User: The target is a MULE transposase domain-containing protein from Macrosiphini.

Target sequence: MAYTYPWTSAESSMRKARRAHVPVLPETLNALGEMLEEQENLIQCKGHRFFQECIVDGNGQAHVMFACSEVINDVILNEGTELHADATFKVIPSMPKCRQLFIMHIIIQNHSVPICYIIMESKTQNAYLTVLTSFKSIFPNVKPSVIMTDYEVGLKNAFSIVYPDAILVSCWFHYVQASI

Starting minibinder: MKSFLEFLIEDIQGLTQILGRASEFSSSEELEEAKEEISEIIDKAEESGKISSEAAEELRRHFISGLEYFANR

The two are predicted to dock like this:
Amino acid sequence: MAYTYPWTSAESSMRKARRAHVPVLPETLNALGEMLEEQENLIQCKGHRFFQECIVDGNGQAHVMFACSEVINDVILNEGTELHADATFKVIPSMPKCRQLFIMHIIIQNHSVPICYIIMESKTQNAYLTVLTSFKSIFPNVKPSVIMTDYEVGLKNAFSIVYPDAILVSCWFHYVQASI
Amino acid sequence: MKSFLEFLIEDIQGLTQILGRASEFSSSEELEEAKEEISEIIDKAEESGKISSEAAEELRRHFISGLEYFANR
């Protein structure tokens, strides 16, 4: 055997006990959103809700947003009027109805701070417009001057509608290591 | 899908909580412990198949970078 079991017996018992008391995770994003709305204290970050909203777009598809307001507020309070947003990081979930985990970052002082995580059932322009409009409504003090995004046209268009004063640039530079 | 939801609920939330504590660090020891904790969470998610190696590398880079920003500003 190349490795041993990753837990001690005591740790394993504690994990089993916690799972026995945790509600069964729902099978759909709509059901997950309903559960999180009813139990808003279930998932917290620095004493505030981590789940922000379950958003239904114009095509009836659901998207679920998570963010830590304390992280966001901390970043924007320590900067001037100019912020960078990097909205190109995506992780593809294996769920049949989910298309991506959409992650937004603030770029600041040569650092990248993850600020928002959205499970999306679709990647259409309407879906992006819907979730970004919600994000702006929840966090109106996030006012990017530059938005770095990939070449996805629907996402670029949604950003330009929601943040019309921001300069949109394509994020080429990370792919320089594409032969990796 | 249950393993991906577990990743989001348990792992991403945990990573974000560590990130949110960084402004309160009083020593370089606390920063290094947080980097190790972030790396351990992501490593376990990668090893269990919850996320790809590419996603794990991106998450490590971004969360470590954010941690350093808060700790050093």

Advisor: All structures and binding effects here come from computation, not measurement.

User: The first trial gives the binder phenylalanine in place of Leu8, glutamine in place of Glu58 and leucine in place of Gly66. Which way does predicted affinity move?

Advisor: Sharply downward, with no reliable bound arrangement. Originally, Leu8 rests against target Phe66 and Ile119, Glu58 meets target Phe89, and Gly66 forms a backbone hydrogen bond with target Ser112. Added bulk at 8 or 66 may crowd the interface.

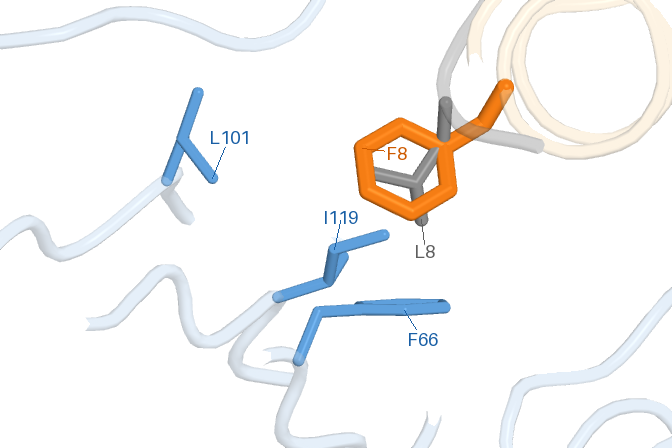
Phenylalanine in place of Leu8 near target Phe66, Leu101 and Ile119, with the old side chain gray, the new orange and target residues blue. The close-ups each come from a single predicted structure, whose polar contacts are dashed; the discussion ignores those that don't recur across predictions.

User: How would you classify valine in place of Leu8 with phenylalanine in place of Glu10?

Advisor: Strongly affinity-enhancing, as predicted; this becomes the best design so far. In the first helix, Val8 keeps leucine's partners and adds target Leu101, while Phe10 reaches target Ile43, where glutamate had no lasting contact. The binder repositions, and its Ile9 gains target Leu25. Better hydrophobic fit is plausible, though neither substitution is tested alone.

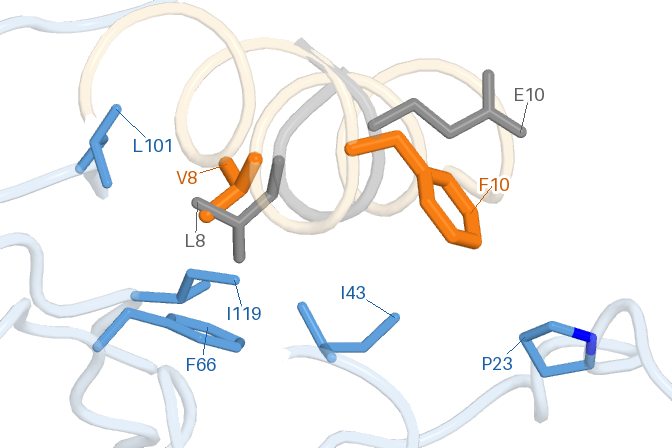
Valine in place of Leu8 and phenylalanine in place of Glu10, with target Ile43, Phe66, Leu101 and Ile119.

User: Does threonine in place of Gln17, with arginine in place of Leu19 and alanine in place of Glu68, outperform that design?

Advisor: No, it is predicted to underperform badly. Thr17 loses glutamine's contact with target Cys45 and hydrogen bond to the target's Lys46 backbone. Arg19 brings charge against nonpolar target Pro114, probably a poor match. Position 68 only grazes the target either way.

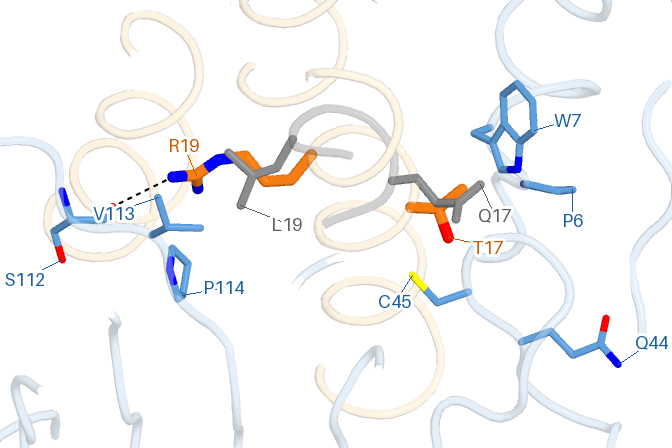
Arginine in place of Leu19 and threonine in place of Gln17, with target Gln44, Cys45, Val113 and Pro114.

User: Where does affinity go with threonine in place of Phe10 and tyrosine in place of Phe63?

Advisor: Downward, in the model. Thr10 lets go of target Ile43. Tyr63, in the third helix, stays against target Pro114 and Tyr117 and adds a hydrogen bond to the latter, so an extra bond does not guarantee a gain.

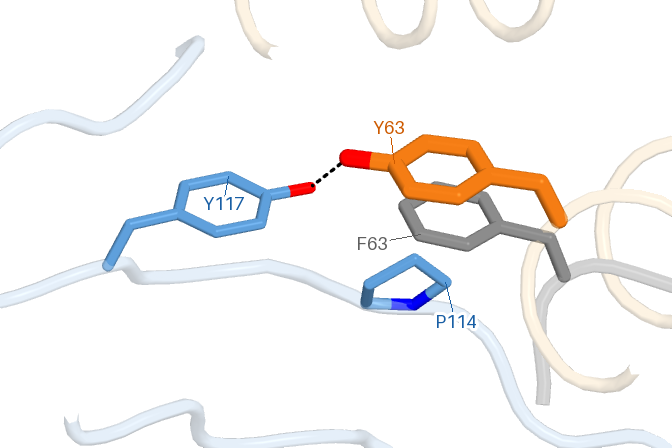
Tyrosine in place of Phe63, with target Pro114 and Tyr117.

User: How do you classify proline in place of Leu5 with isoleucine in place of Tyr69?

Advisor: Strongly affinity-reducing, by prediction. Position 5 trades target Leu32 for Met95, Pro96 and Ile119 as the binder moves, and proline may distort the first helix. Ile69 loses tyrosine's hydrogen bond to target Asn78 and its contact with target Val113.

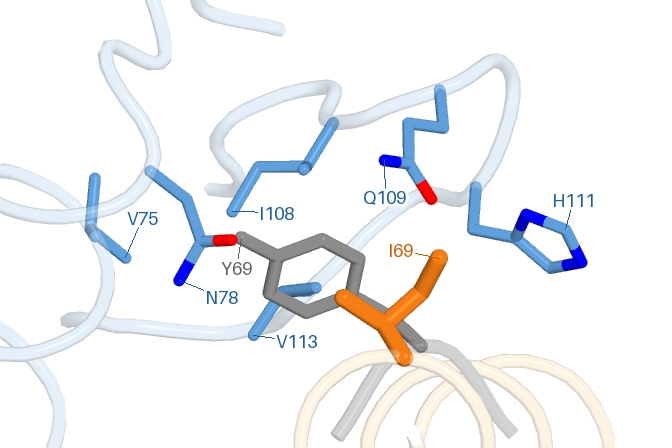
Isoleucine in place of Tyr69, with target Asn78, Ile108, His111 and Val113.

User: Does arginine in place of Gln13, with valine in place of Gly49, beat the best design so far?

Advisor: No, predicted binding is on par, so neither is kept. Arg13 preserves glutamine's contacts with target Ile43 and Phe50 and its hydrogen bond to the target's Gln44 backbone. Both side chains are long hydrogen-bond donors, which may explain the tolerance. Loop position 49 remains uninvolved.

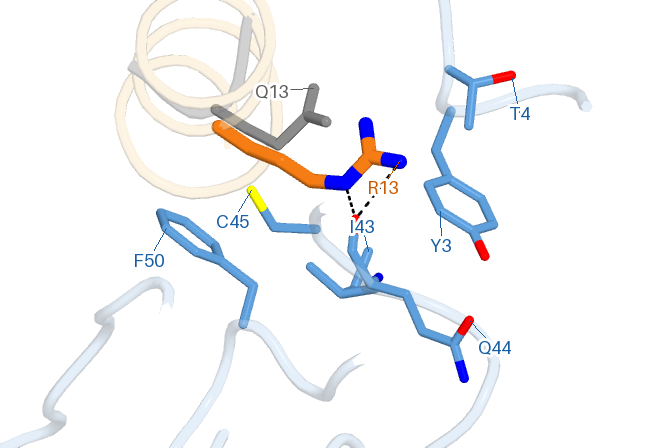
Arginine in place of Gln13, with target Ile43, Gln44 and Phe50.

User: Which direction for isoleucine in place of Phe10, aspartate in place of Glu54 and alanine in place of Glu68?

Advisor: Predicted affinity falls. Ile10 meets target Arg19 and Val22 instead of Ile43, while positions 54 and 68 still make little or no contact. Losing the ring may matter, as may swapping glutamate for aspartate, a poorer helix former.

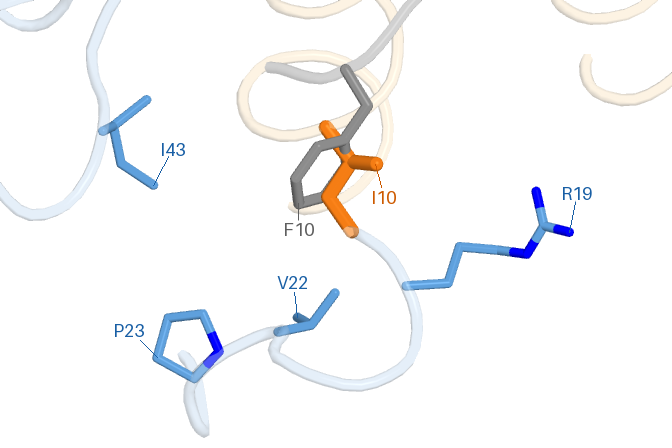
Isoleucine in place of Phe10, with target Arg19, Val22 and Ile43.

User: What class fits valine in place of Ile9, asparagine in place of Thr16 and glutamate in place of Gln17?

Advisor: Affinity-enhancing, as computed, making this the best design so far. Val9 retains target Leu25, Leu32, Ile43 and Phe66. Asn16 keeps the hydrogen bond to target Tyr117 and now also lies against it, giving up target Cys45. Glu17 preserves glutamine's contacts, and its charge may suit target Lys46. Binder Phe10 switches from target Ile43 to Leu25. No single substitution can take the credit.

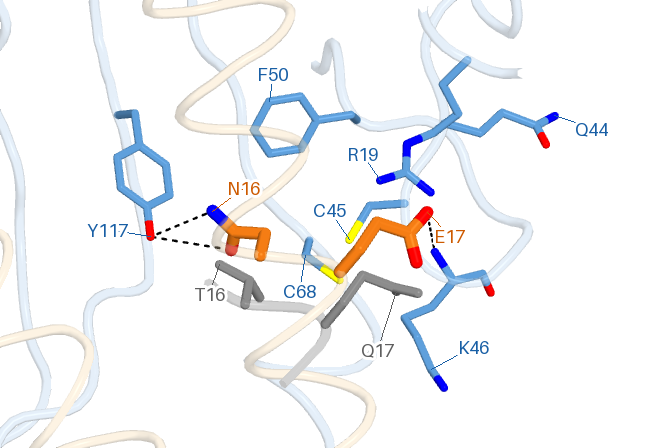
Asparagine in place of Thr16 and glutamate in place of Gln17, with target Cys45, Lys46, Phe50 and Tyr117.

User: Is leucine in place of Phe4, with methionine in place of Leu5, a further improvement?

Advisor: No, it is predicted to be level, and is not kept. Leu4 holds target Pro93 and Leu101 but loses Val91 and Cys98. Met5 adds target Glu27 and Leu29 to Thr28 and Leu32, and binder Lys2 gains a salt bridge to target Glu27. Gains and losses may cancel.

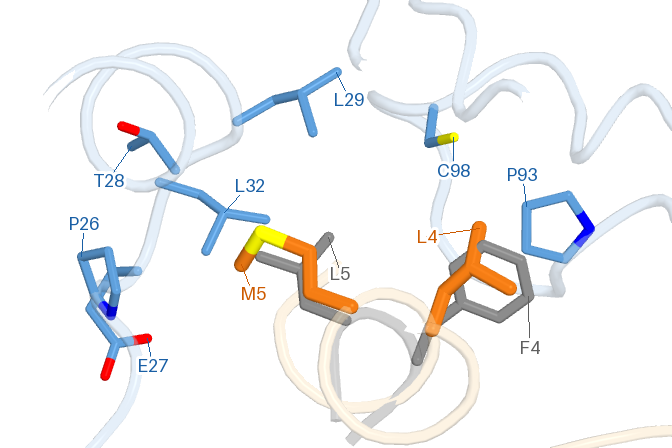
Methionine in place of Leu5 and leucine in place of Phe4, with target Glu27, Leu29, Leu32, Pro93 and Cys98.

User: How does affinity respond to glutamine in place of Val9, aspartate in place of Gln13 and arginine in place of Lys44?

Advisor: It drops steeply in the prediction. Gln9 leaves valine's hydrophobic patch for target Pro93 and Ile119 as the binder resettles, suggesting that the patch disfavors a polar amide. Asp13, short and unable to donate, loses the hydrogen bond to target Gln44. Binder position 44 stays uninvolved.

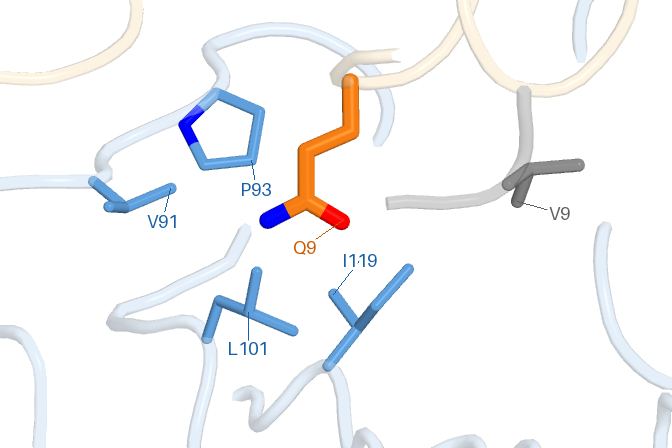
Glutamine in place of Val9 near target Pro93 and Ile119, with the old binder laid onto the new pose.

User: How would you class methionine in place of Gln13, alanine in place of Glu17 and lysine in place of Glu58?

Advisor: Affinity-reducing, in the model. Met13 still touches target Ile43 and Phe50, but the hydrogen bonds from positions 13 and 17 to the target's backbone both vanish. That may outweigh Lys58's new salt bridge to target Asp86 and hydrogen bond to target Thr88.

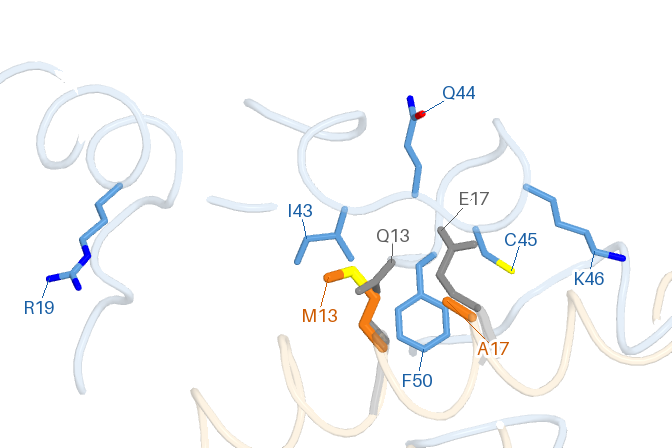
Methionine in place of Gln13 and alanine in place of Glu17, with target Ile43, Gln44, Cys45, Lys46 and Phe50.

User: Does tyrosine in place of Val9, with valine in place of Phe63, come out ahead?

Advisor: No, it is predicted to trail far behind. Tyr9 keeps target Leu25 and Ile43 but loses Leu32 and Phe66, perhaps being too large to settle among them. Val63 loses target Tyr117 and only brushes Pro114.

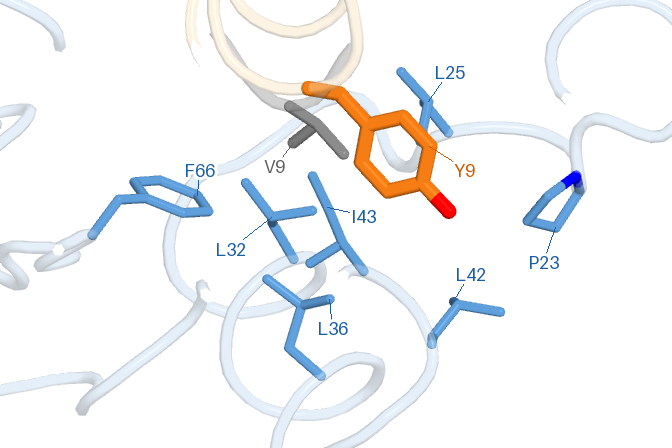
Tyrosine in place of Val9, with target Leu25, Leu32, Ile43 and Phe66.

User: Which way with histidine in place of Asp11, alanine in place of Leu19 and aspartate in place of Ser52?

Advisor: Far downward, as computed. Leu19 now sits against target Val71 and Pro114, and alanine reaches neither. The binder also moves, losing the salt bridge from its Glu24 to target Lys46. Positions 11 and 52 make little or no contact before or after.

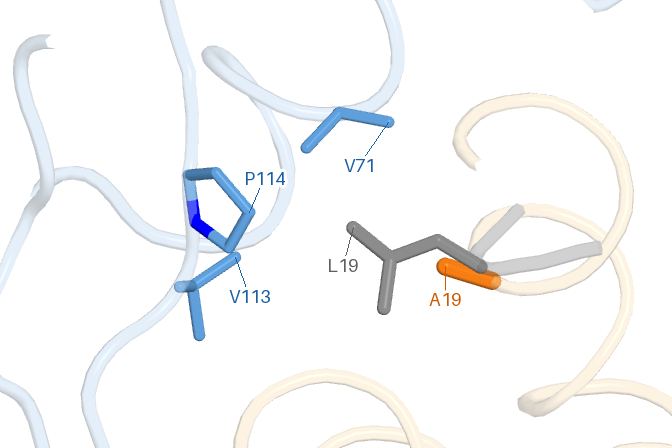
Alanine in place of Leu19, with target Val71, Val113 and Pro114.

User: How do you classify asparagine in place of Glu17, asparagine in place of Glu37 and valine in place of Phe63?

Advisor: Affinity-reducing, by prediction. Asn17 keeps glutamate's contacts and adds a hydrogen bond to the target's Gln44 backbone, while Asn37 just skims the target. Val63 again loses target Tyr117, making the missing ring a likely cause.

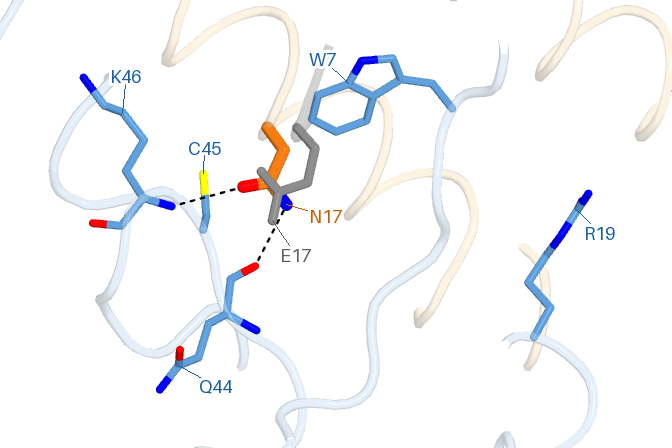
Asparagine in place of Glu17, with target Gln44, Cys45 and Lys46.

User: Does glutamine in place of Leu19, with leucine in place of Glu36, outperform the best design so far?

Advisor: No, it is predicted to underperform. Gln19 makes only glancing contact with target Val71, Val113 and Pro114, a nonpolar surface that probably suits leucine better. Position 36 has no lasting partner either way.

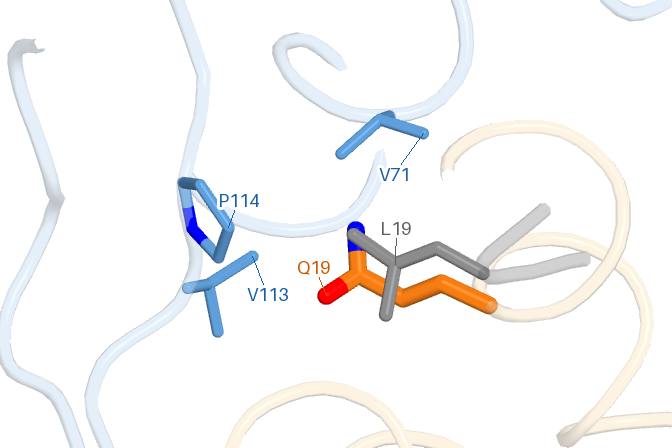
Glutamine in place of Leu19, with target Val71, Val113 and Pro114.

User: Where does affinity move with tyrosine in place of Leu19 and aspartate in place of Ser52?

Advisor: Sharply downward, in the model, although Tyr19 keeps leucine's partners and adds target Val113. Its contacts do not explain the drop. Asp52, which makes no lasting contact, appears in both of the steepest recent losses involving position 19, so it could share responsibility.

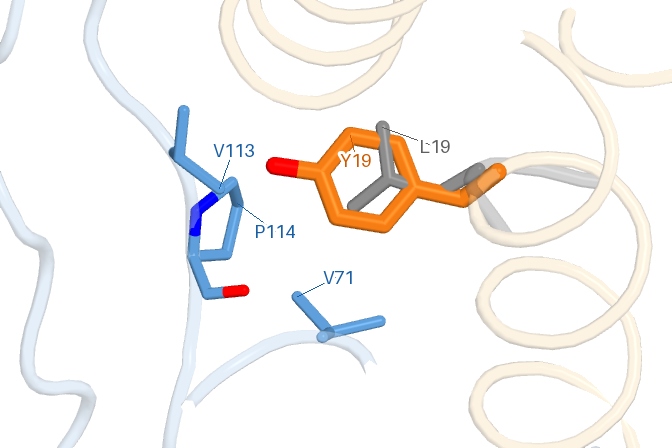
Tyrosine in place of Leu19, with target Val71, Val113 and Pro114.

User: What class fits tryptophan in place of Glu17 with methionine in place of Glu68?

Advisor: Strongly affinity-reducing, as predicted. Trp17 lies against target Glu11 and Lys46 but loses Cys45 and the backbone hydrogen bond, and binder Glu24 loses its salt bridge. The bulky ring may disrupt this polar arrangement. Position 68 still only grazes target His111.

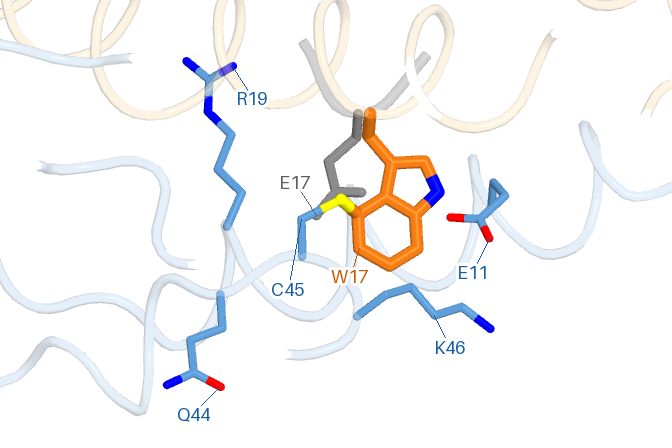
Tryptophan in place of Glu17, with target Glu11, Cys45 and Lys46.

User: Which design is best overall, and what does this target want?

Advisor: The design carrying Val8, Val9, Phe10, Asn16 and Glu17, predicted to bind far better than the start.

Its sequence: MKSFLEFVVFDIQGLNEILGRASEFSSSEELEEAKEEISEIIDKAEESGKISSEAAEELRRHFISGLEYFANR

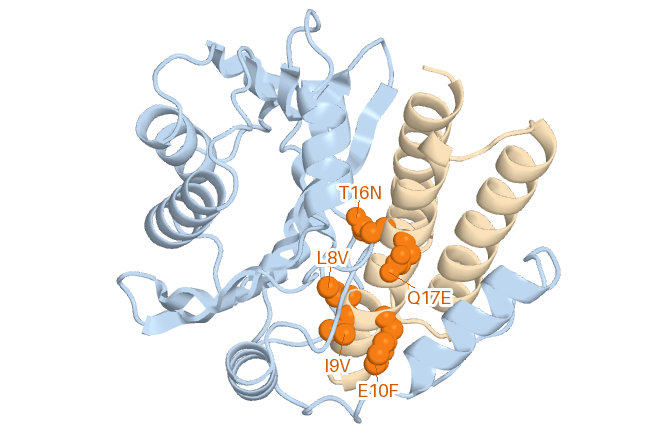
The whole final complex, with the target pale blue, the binder pale orange and side chains that differ from the start as orange spheres.

The predictions favor a first helix with compact hydrophobic residues at 8 and 9, around target Phe66, flanked by nonpolar residues at 4 and 5 and phenylalanine at 10. Further along, they favor hydrogen bonds: glutamine or arginine at 13 for target Gln44, asparagine at 16 for target Tyr117, and glutamate at 17 for target Lys46. Leucine at 19 fares best beside target Val71 and Pro114.

In the third helix, they favor keeping Phe63 against target Tyr117, Gly66 beside target Ser112, and Tyr69 bonded to target Asn78. Binder His62, Phe70 and Arg73 also carry contacts but are never varied.

They disfavor large rings at 8, 9 or 17, a polar residue at 9, proline at 5, a small residue at 63, and losing the hydrogen bonds at 13 and 17. Because every trial combines substitutions, each single-position preference remains an inference.